Interviewer: The starting design is a nanobody against a bacterial HEAT repeat domain-containing protein.

Target: MGPFRETWTKAEVEAVIARGDPAELLYVPLVVSLDPPGRVWAEQICLRLAGHPSPDVRGNALLGLGHLARIFRSLHRRRVQPAIEAGLQDRDPGVRGHASSAAEDVAWYLGWVLAGREHTRGRPVCPR

Nanobody: EVQLQASGGGLVQAGGSLRLSCAASRSISSFFLHGWYRQAPGKQRELVASIFDTGLIIYPDSVKGRFAISRDNAENTVYLQMNSLKPEDTAVYYCNTWDKSRNEFWGQGTQVTVSS

In silico complex, binder last:
């Protein structure tokens, strides 16, 4: 059973993180990146979780960074780009998939050129 | 693995209503997040509604109070009720779903056109 019943708050997110249960944590990046109260706070939450030992948690954190690129058209490149690049080399194939999605988002919406990727100008085709 | 079929789009006059359906090829009770997105020509794709298995529902301000997402586990279907439609709602609408193993699945789009 996941956290966040009818609504959510920043304090509830911090409580979930403090409890540390990966079954709850995997919800956090998606909630904060789909309903972000602001770029800086949501980005920091995703970055905190992007290195988590659970591939479900860290994969969702990377995907969340892609969501924030789409919504805000701006991210802290020095912190976000290395997190995505590490995800592209992750041992878990699901994490690599989510990192690839985030890499496409930052290329398309922010114009970033990531190491080892050809820039494609980002032509999003559903179902993305 | 799972296929999503979005339907229910069409042409409607401003102020009208439409109900979109997203039918899944298998049980939706195992998925933790469903969403509806839209993309108008020349614009970025945007979220219009999402529903978590916990009951948390998210709407952006542009549709809040006019659109309602719901799920029906018995029919393996997620719905988007769209009321008080405006020409600005004209777009292709897509549904998606997420399992807890981070697999994301998308449906084909359904066109919604709102005439003034």

With residues numbered sequentially along each chain, how does it sit?

Designer: Binder Phe32 and Leu33 in CDR1, Phe52 and Ile58 in CDR2, and framework Leu47 cover the target's helical residues Leu26, Tyr27, Leu30, Val31 and Leu34. CDR2 also meets the target's N-terminal loop, while CDR3 reaches target His98. All structures and binding effects here are computed, and none is experimentally tested.

Interviewer: Binder Thr54 in CDR2 touches target Gly2 and Tyr27 and hydrogen-bonds to Phe4's backbone. Is Thr54Asn stronger, weaker or unchanged?

Designer: Weaker, by prediction. No reliable pose emerges, so the cause is uncertain.

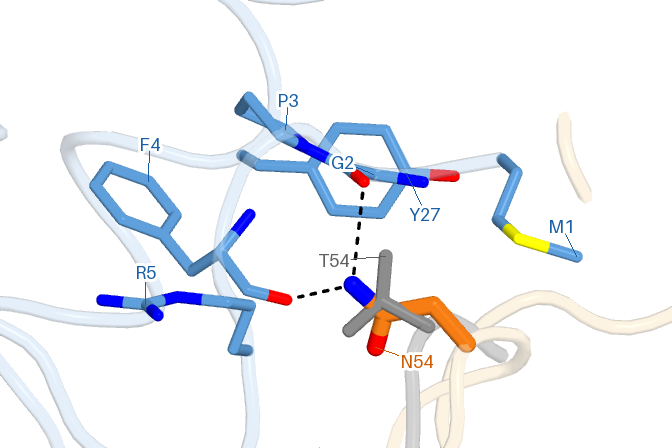
Thr54Asn near target Gly2, Phe4 and Tyr27, with the old side chain gray, the new orange and target residues blue. Each close-up shows one of several predicted models, with close polar atoms joined by dashes; the description keeps to bonds found in a majority of the models.

Interviewer: Binder Phe52 in CDR2 rests on target Tyr27, Leu30 and Val31. Would Phe52Asp help or hurt?

Designer: Hurt badly, the prediction says, leaving no convincing pose. Burying a carboxylate against those hydrophobic residues is probably costly.

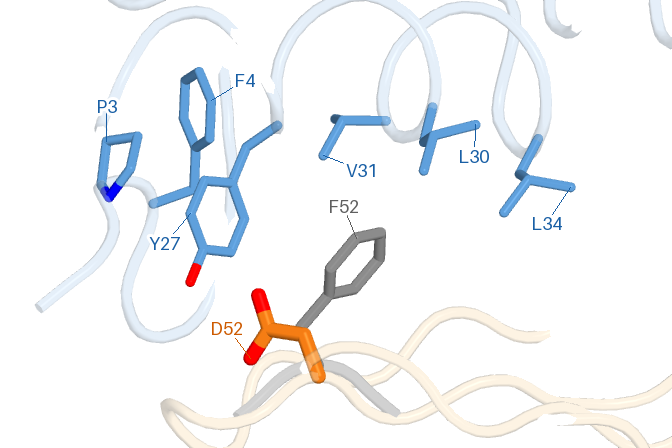
Phe52Asp, overlaid on the earlier pose, near target Tyr27, Leu30 and Val31.

Interviewer: Binder Trp98 in CDR3 lies against target Leu63 and His98. Which way does Trp98Ile push binding?

Designer: Upward, in the model, making this mutant the incumbent. Isoleucine only grazes target Leu30 and Leu63, so contacts don't explain the gain; perhaps less bulk eases the fit.

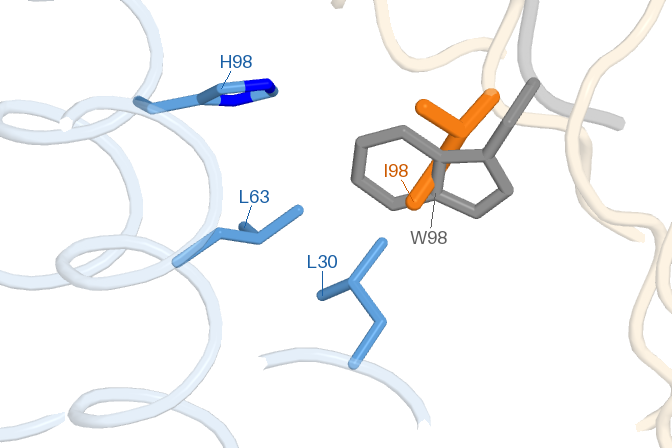
Trp98Ile near target Leu30, Leu63 and His98.

Interviewer: Binder Thr54 still meets target Gly2, Phe4 and Tyr27. With Ile98 present, is Thr54Asn an improvement?

Designer: Yes, a large predicted improvement, and it is carried forward. Asn54 touches Tyr27 but gives up the Phe4 bond, and binder Leu56 loses its backbone bond to target Arg5. Meanwhile, binder Phe52 reaches target Leu34, and framework Gln44 and Arg45 hydrogen-bond to target Arg70. The nanobody seems to resettle in a way that pays only once Trp98 is replaced.

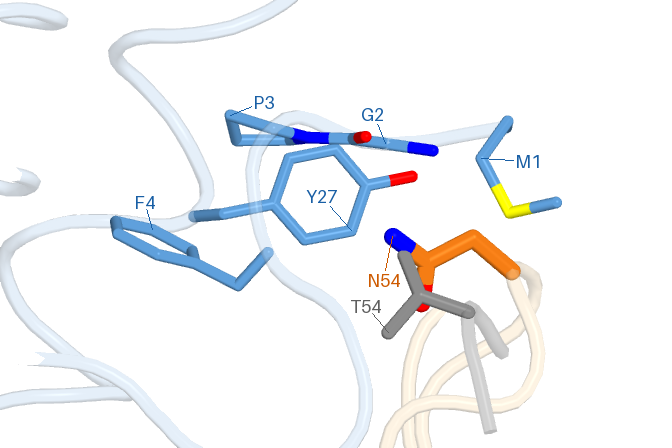
Thr54Asn near target Gly2, Phe4 and Tyr27.

Interviewer: Binder Leu56 in CDR2 now leans on target Phe4. I need a binder at least as good as the incumbent. Does Leu56Pro clear that bar?

Designer: No, it is predicted to fall far short, with no dependable pose. Proline restricts the backbone and may distort the loop.

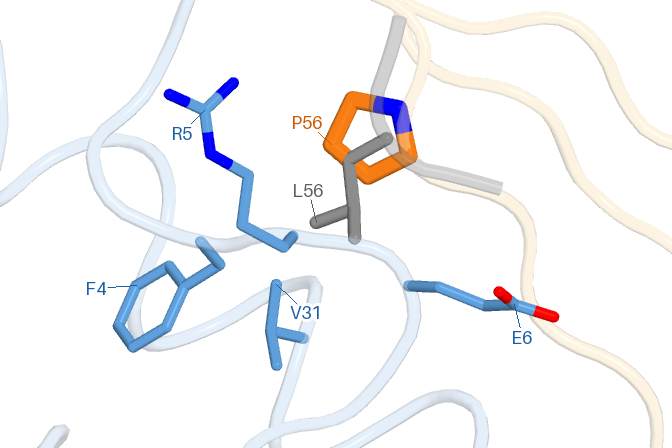
Leu56Pro near target Phe4, Arg5 and Glu6.

Interviewer: Binder Arg102 in CDR3 touches target Pro55, Gly94 and His98 and forms salt bridges with Asp56 and Asp92. Is Arg102Gly stronger, weaker or unchanged?

Designer: A weaker binder, as modelled. Glycine's backbone hydrogen-bonds to target Ser101, and target Arg70 trades its bonds to binder Gln44 and Arg45 for a salt bridge with Glu104. That apparently cannot replace arginine's reach to the aspartates.

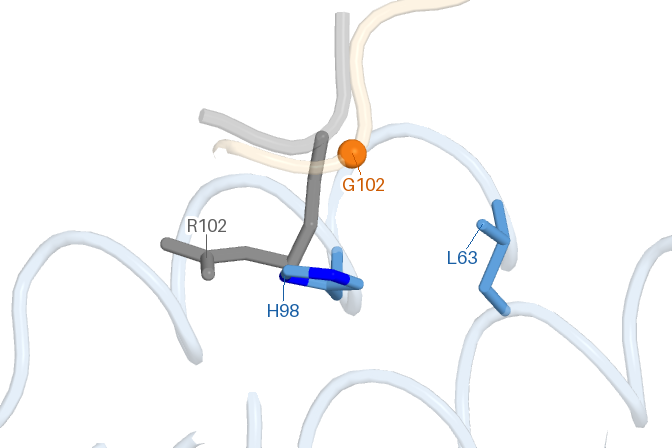
Arg102Gly near target Leu63 and His98, with the old binder overlaid on the new pose.

Interviewer: Binder Phe32 in CDR1 covers target Leu26, Tyr27 and Leu30. Would Phe32Glu help or hurt?

Designer: It is expected to hurt greatly, and the pose becomes uncertain. A charged side chain presumably makes a poor cover for this greasy surface.

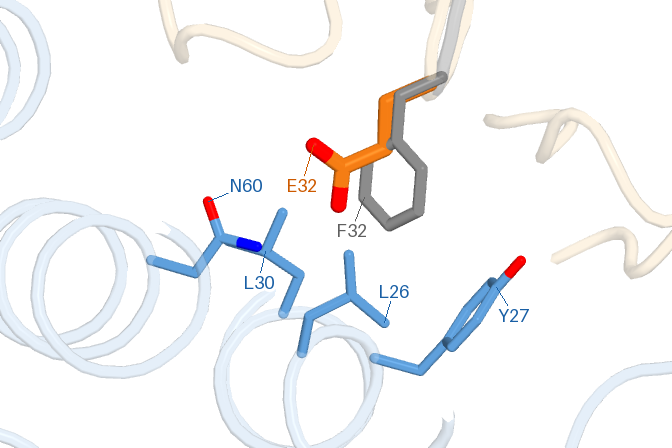
Phe32Glu, overlaid on the earlier pose, near target Leu26, Tyr27 and Leu30.

Interviewer: Binder Ile57 in CDR2 just brushes target Glu6. Where does Ile57Lys push binding?

Designer: Upward, by prediction, so this becomes the incumbent. Lysine also only brushes Glu6, with no salt bridge. Longer-range attraction or a better-solvated edge might contribute, but the contacts don't settle it.

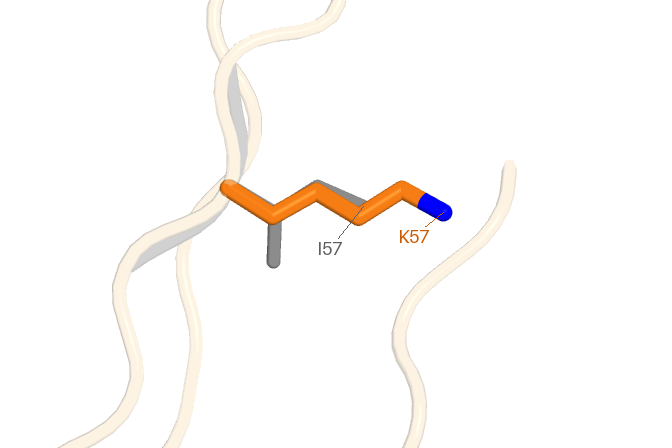
Ile57Lys, with no target residue close enough to draw.

Interviewer: Binder Leu56 now contacts target Phe4 and Glu6. Does Leu56Trp improve on the incumbent?

Designer: No, it's a big step backward in the model. Tryptophan touches Phe4 and Tyr27 but leaves Glu6. Binder Phe52 loses target Leu34, and framework Gln39 loses its bond to target Arg128. The large ring may shift the whole nanobody.

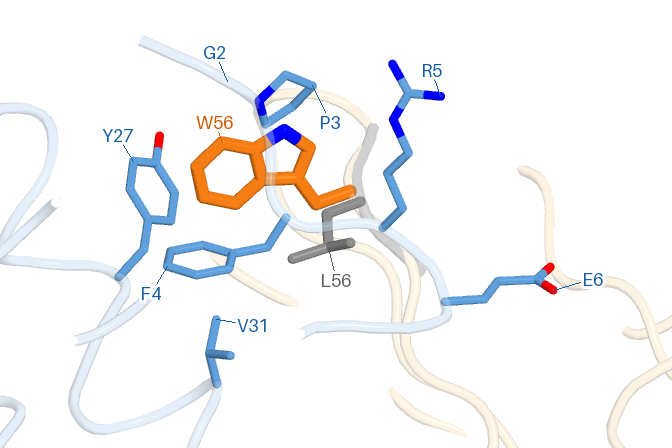
Leu56Trp near target Phe4, Glu6 and Tyr27.

Interviewer: Binder Phe52 spans target Tyr27, Leu30, Val31 and Leu34. Does Phe52Ser at least match the incumbent?

Designer: No, predicted binding falls far below it, without a trustworthy pose. Serine is neutral, so charge alone is unlikely to explain the aspartate result. Both remove a broad hydrophobic ring.

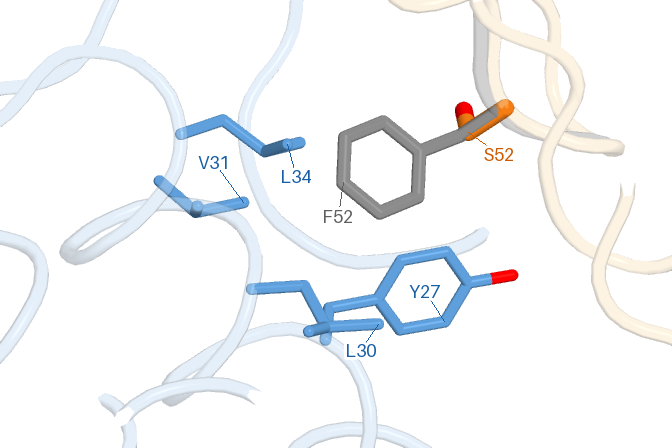
Phe52Ser, overlaid on the earlier pose, near target Tyr27, Leu30, Val31 and Leu34.

Interviewer: Binder Ile58 in CDR2 sits against target Leu34. Which bin for Ile58Ala: stronger, weaker or unchanged?

Designer: Much weaker, as computed, with no clear placement. Alanine is probably too short to cover Leu34.

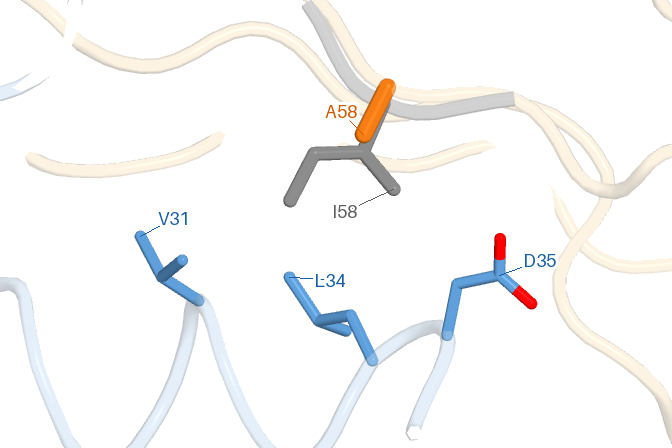
Ile58Ala, overlaid on the earlier pose, near target Val31, Leu34 and Asp35.

Interviewer: Back to binder Phe32, on target Leu26, Tyr27 and Leu30. Would Phe32Gly help or hurt?

Designer: Hurt severely, by prediction, with no reliable pose. Glycine adds no charge, so together with glutamate it suggests that the ring's packing matters.

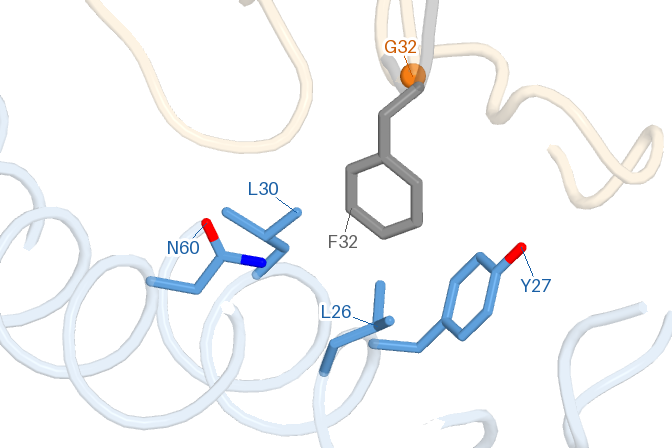
Phe32Gly near target Leu26, Tyr27 and Leu30.

Interviewer: Binder Asn54 touches target Gly2 and Tyr27. In which direction does Asn54Leu push binding?

Designer: Sharply downward, in the model, and the pose is unresolved. Threonine and asparagine are both compact and polar, so this spot may not accommodate a bulkier hydrophobic group.

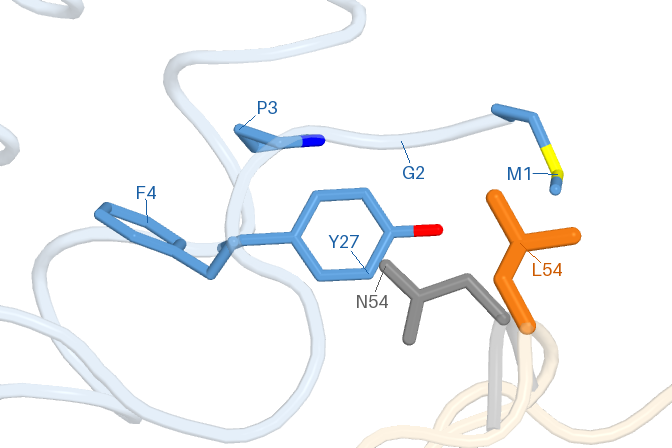
Asn54Leu, overlaid on the earlier pose, near target Gly2, Phe4 and Tyr27.

Interviewer: Binder Ile58 still rests on target Leu34. Is Ile58Ser an improvement?

Designer: No, a large predicted setback, with no credible pose. Like alanine, serine likely leaves Leu34 poorly covered.

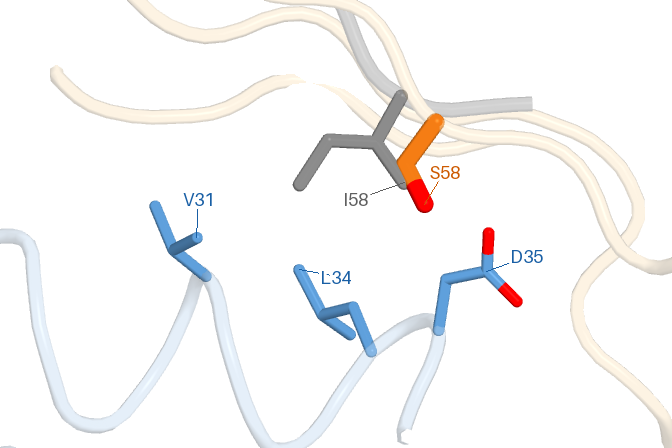
Ile58Ser near target Val31, Leu34 and Asp35.

Interviewer: Binder Leu56 lies against target Phe4 and Glu6. Is Leu56Ile at least as good as the incumbent?

Designer: No, it is predicted to fall well short. Like tryptophan, isoleucine touches Phe4 and Tyr27 instead of Glu6. It is the same size as leucine but branches nearer the backbone, so shape appears to matter as well as bulk.

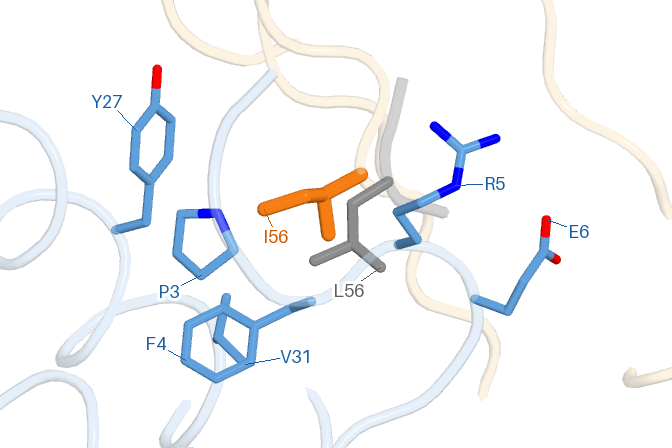
Leu56Ile near target Phe4, Glu6 and Tyr27.

Interviewer: Which design comes out best overall?

Designer: Thr54Asn/Ile57Lys/Trp98Ile, predicted to bind far better than the start, with a confidently modelled interface.

Final sequence: EVQLQASGGGLVQAGGSLRLSCAASRSISSFFLHGWYRQAPGKQRELVASIFDNGLKIYPDSVKGRFAISRDNAENTVYLQMNSLKPEDTAVYYCNTIDKSRNEFWGQGTQVTVSS

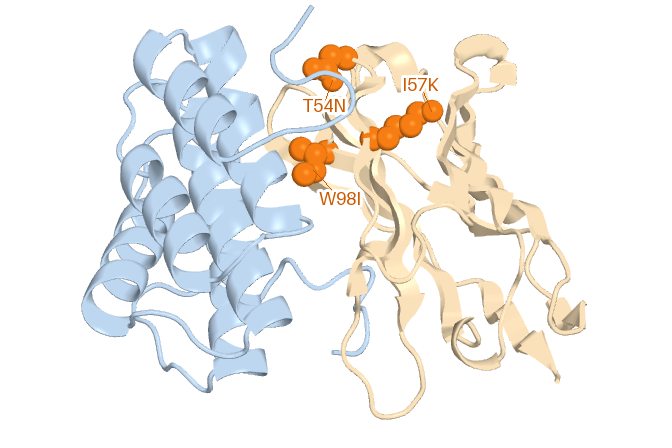
The final complex, with the target pale blue, the binder pale orange and the changed side chains as orange spheres.

Interviewer: What does this target want from a binder?

Designer: The predictions favor large hydrophobic side chains over the target helix from Leu26 to Leu34: phenylalanine at binder positions 32 and 52, and isoleucine at 58. They also favor binder Leu56 against the target's N-terminal loop, Arg102 reaching target Asp56 and Asp92, and lysine at peripheral position 57. Isoleucine is preferred to tryptophan at binder position 98, and asparagine at 54 pays off only alongside that change.

They argue against small or charged residues on the hydrophobic patch, leucine at 54, proline, tryptophan or isoleucine at 56, and glycine at 102.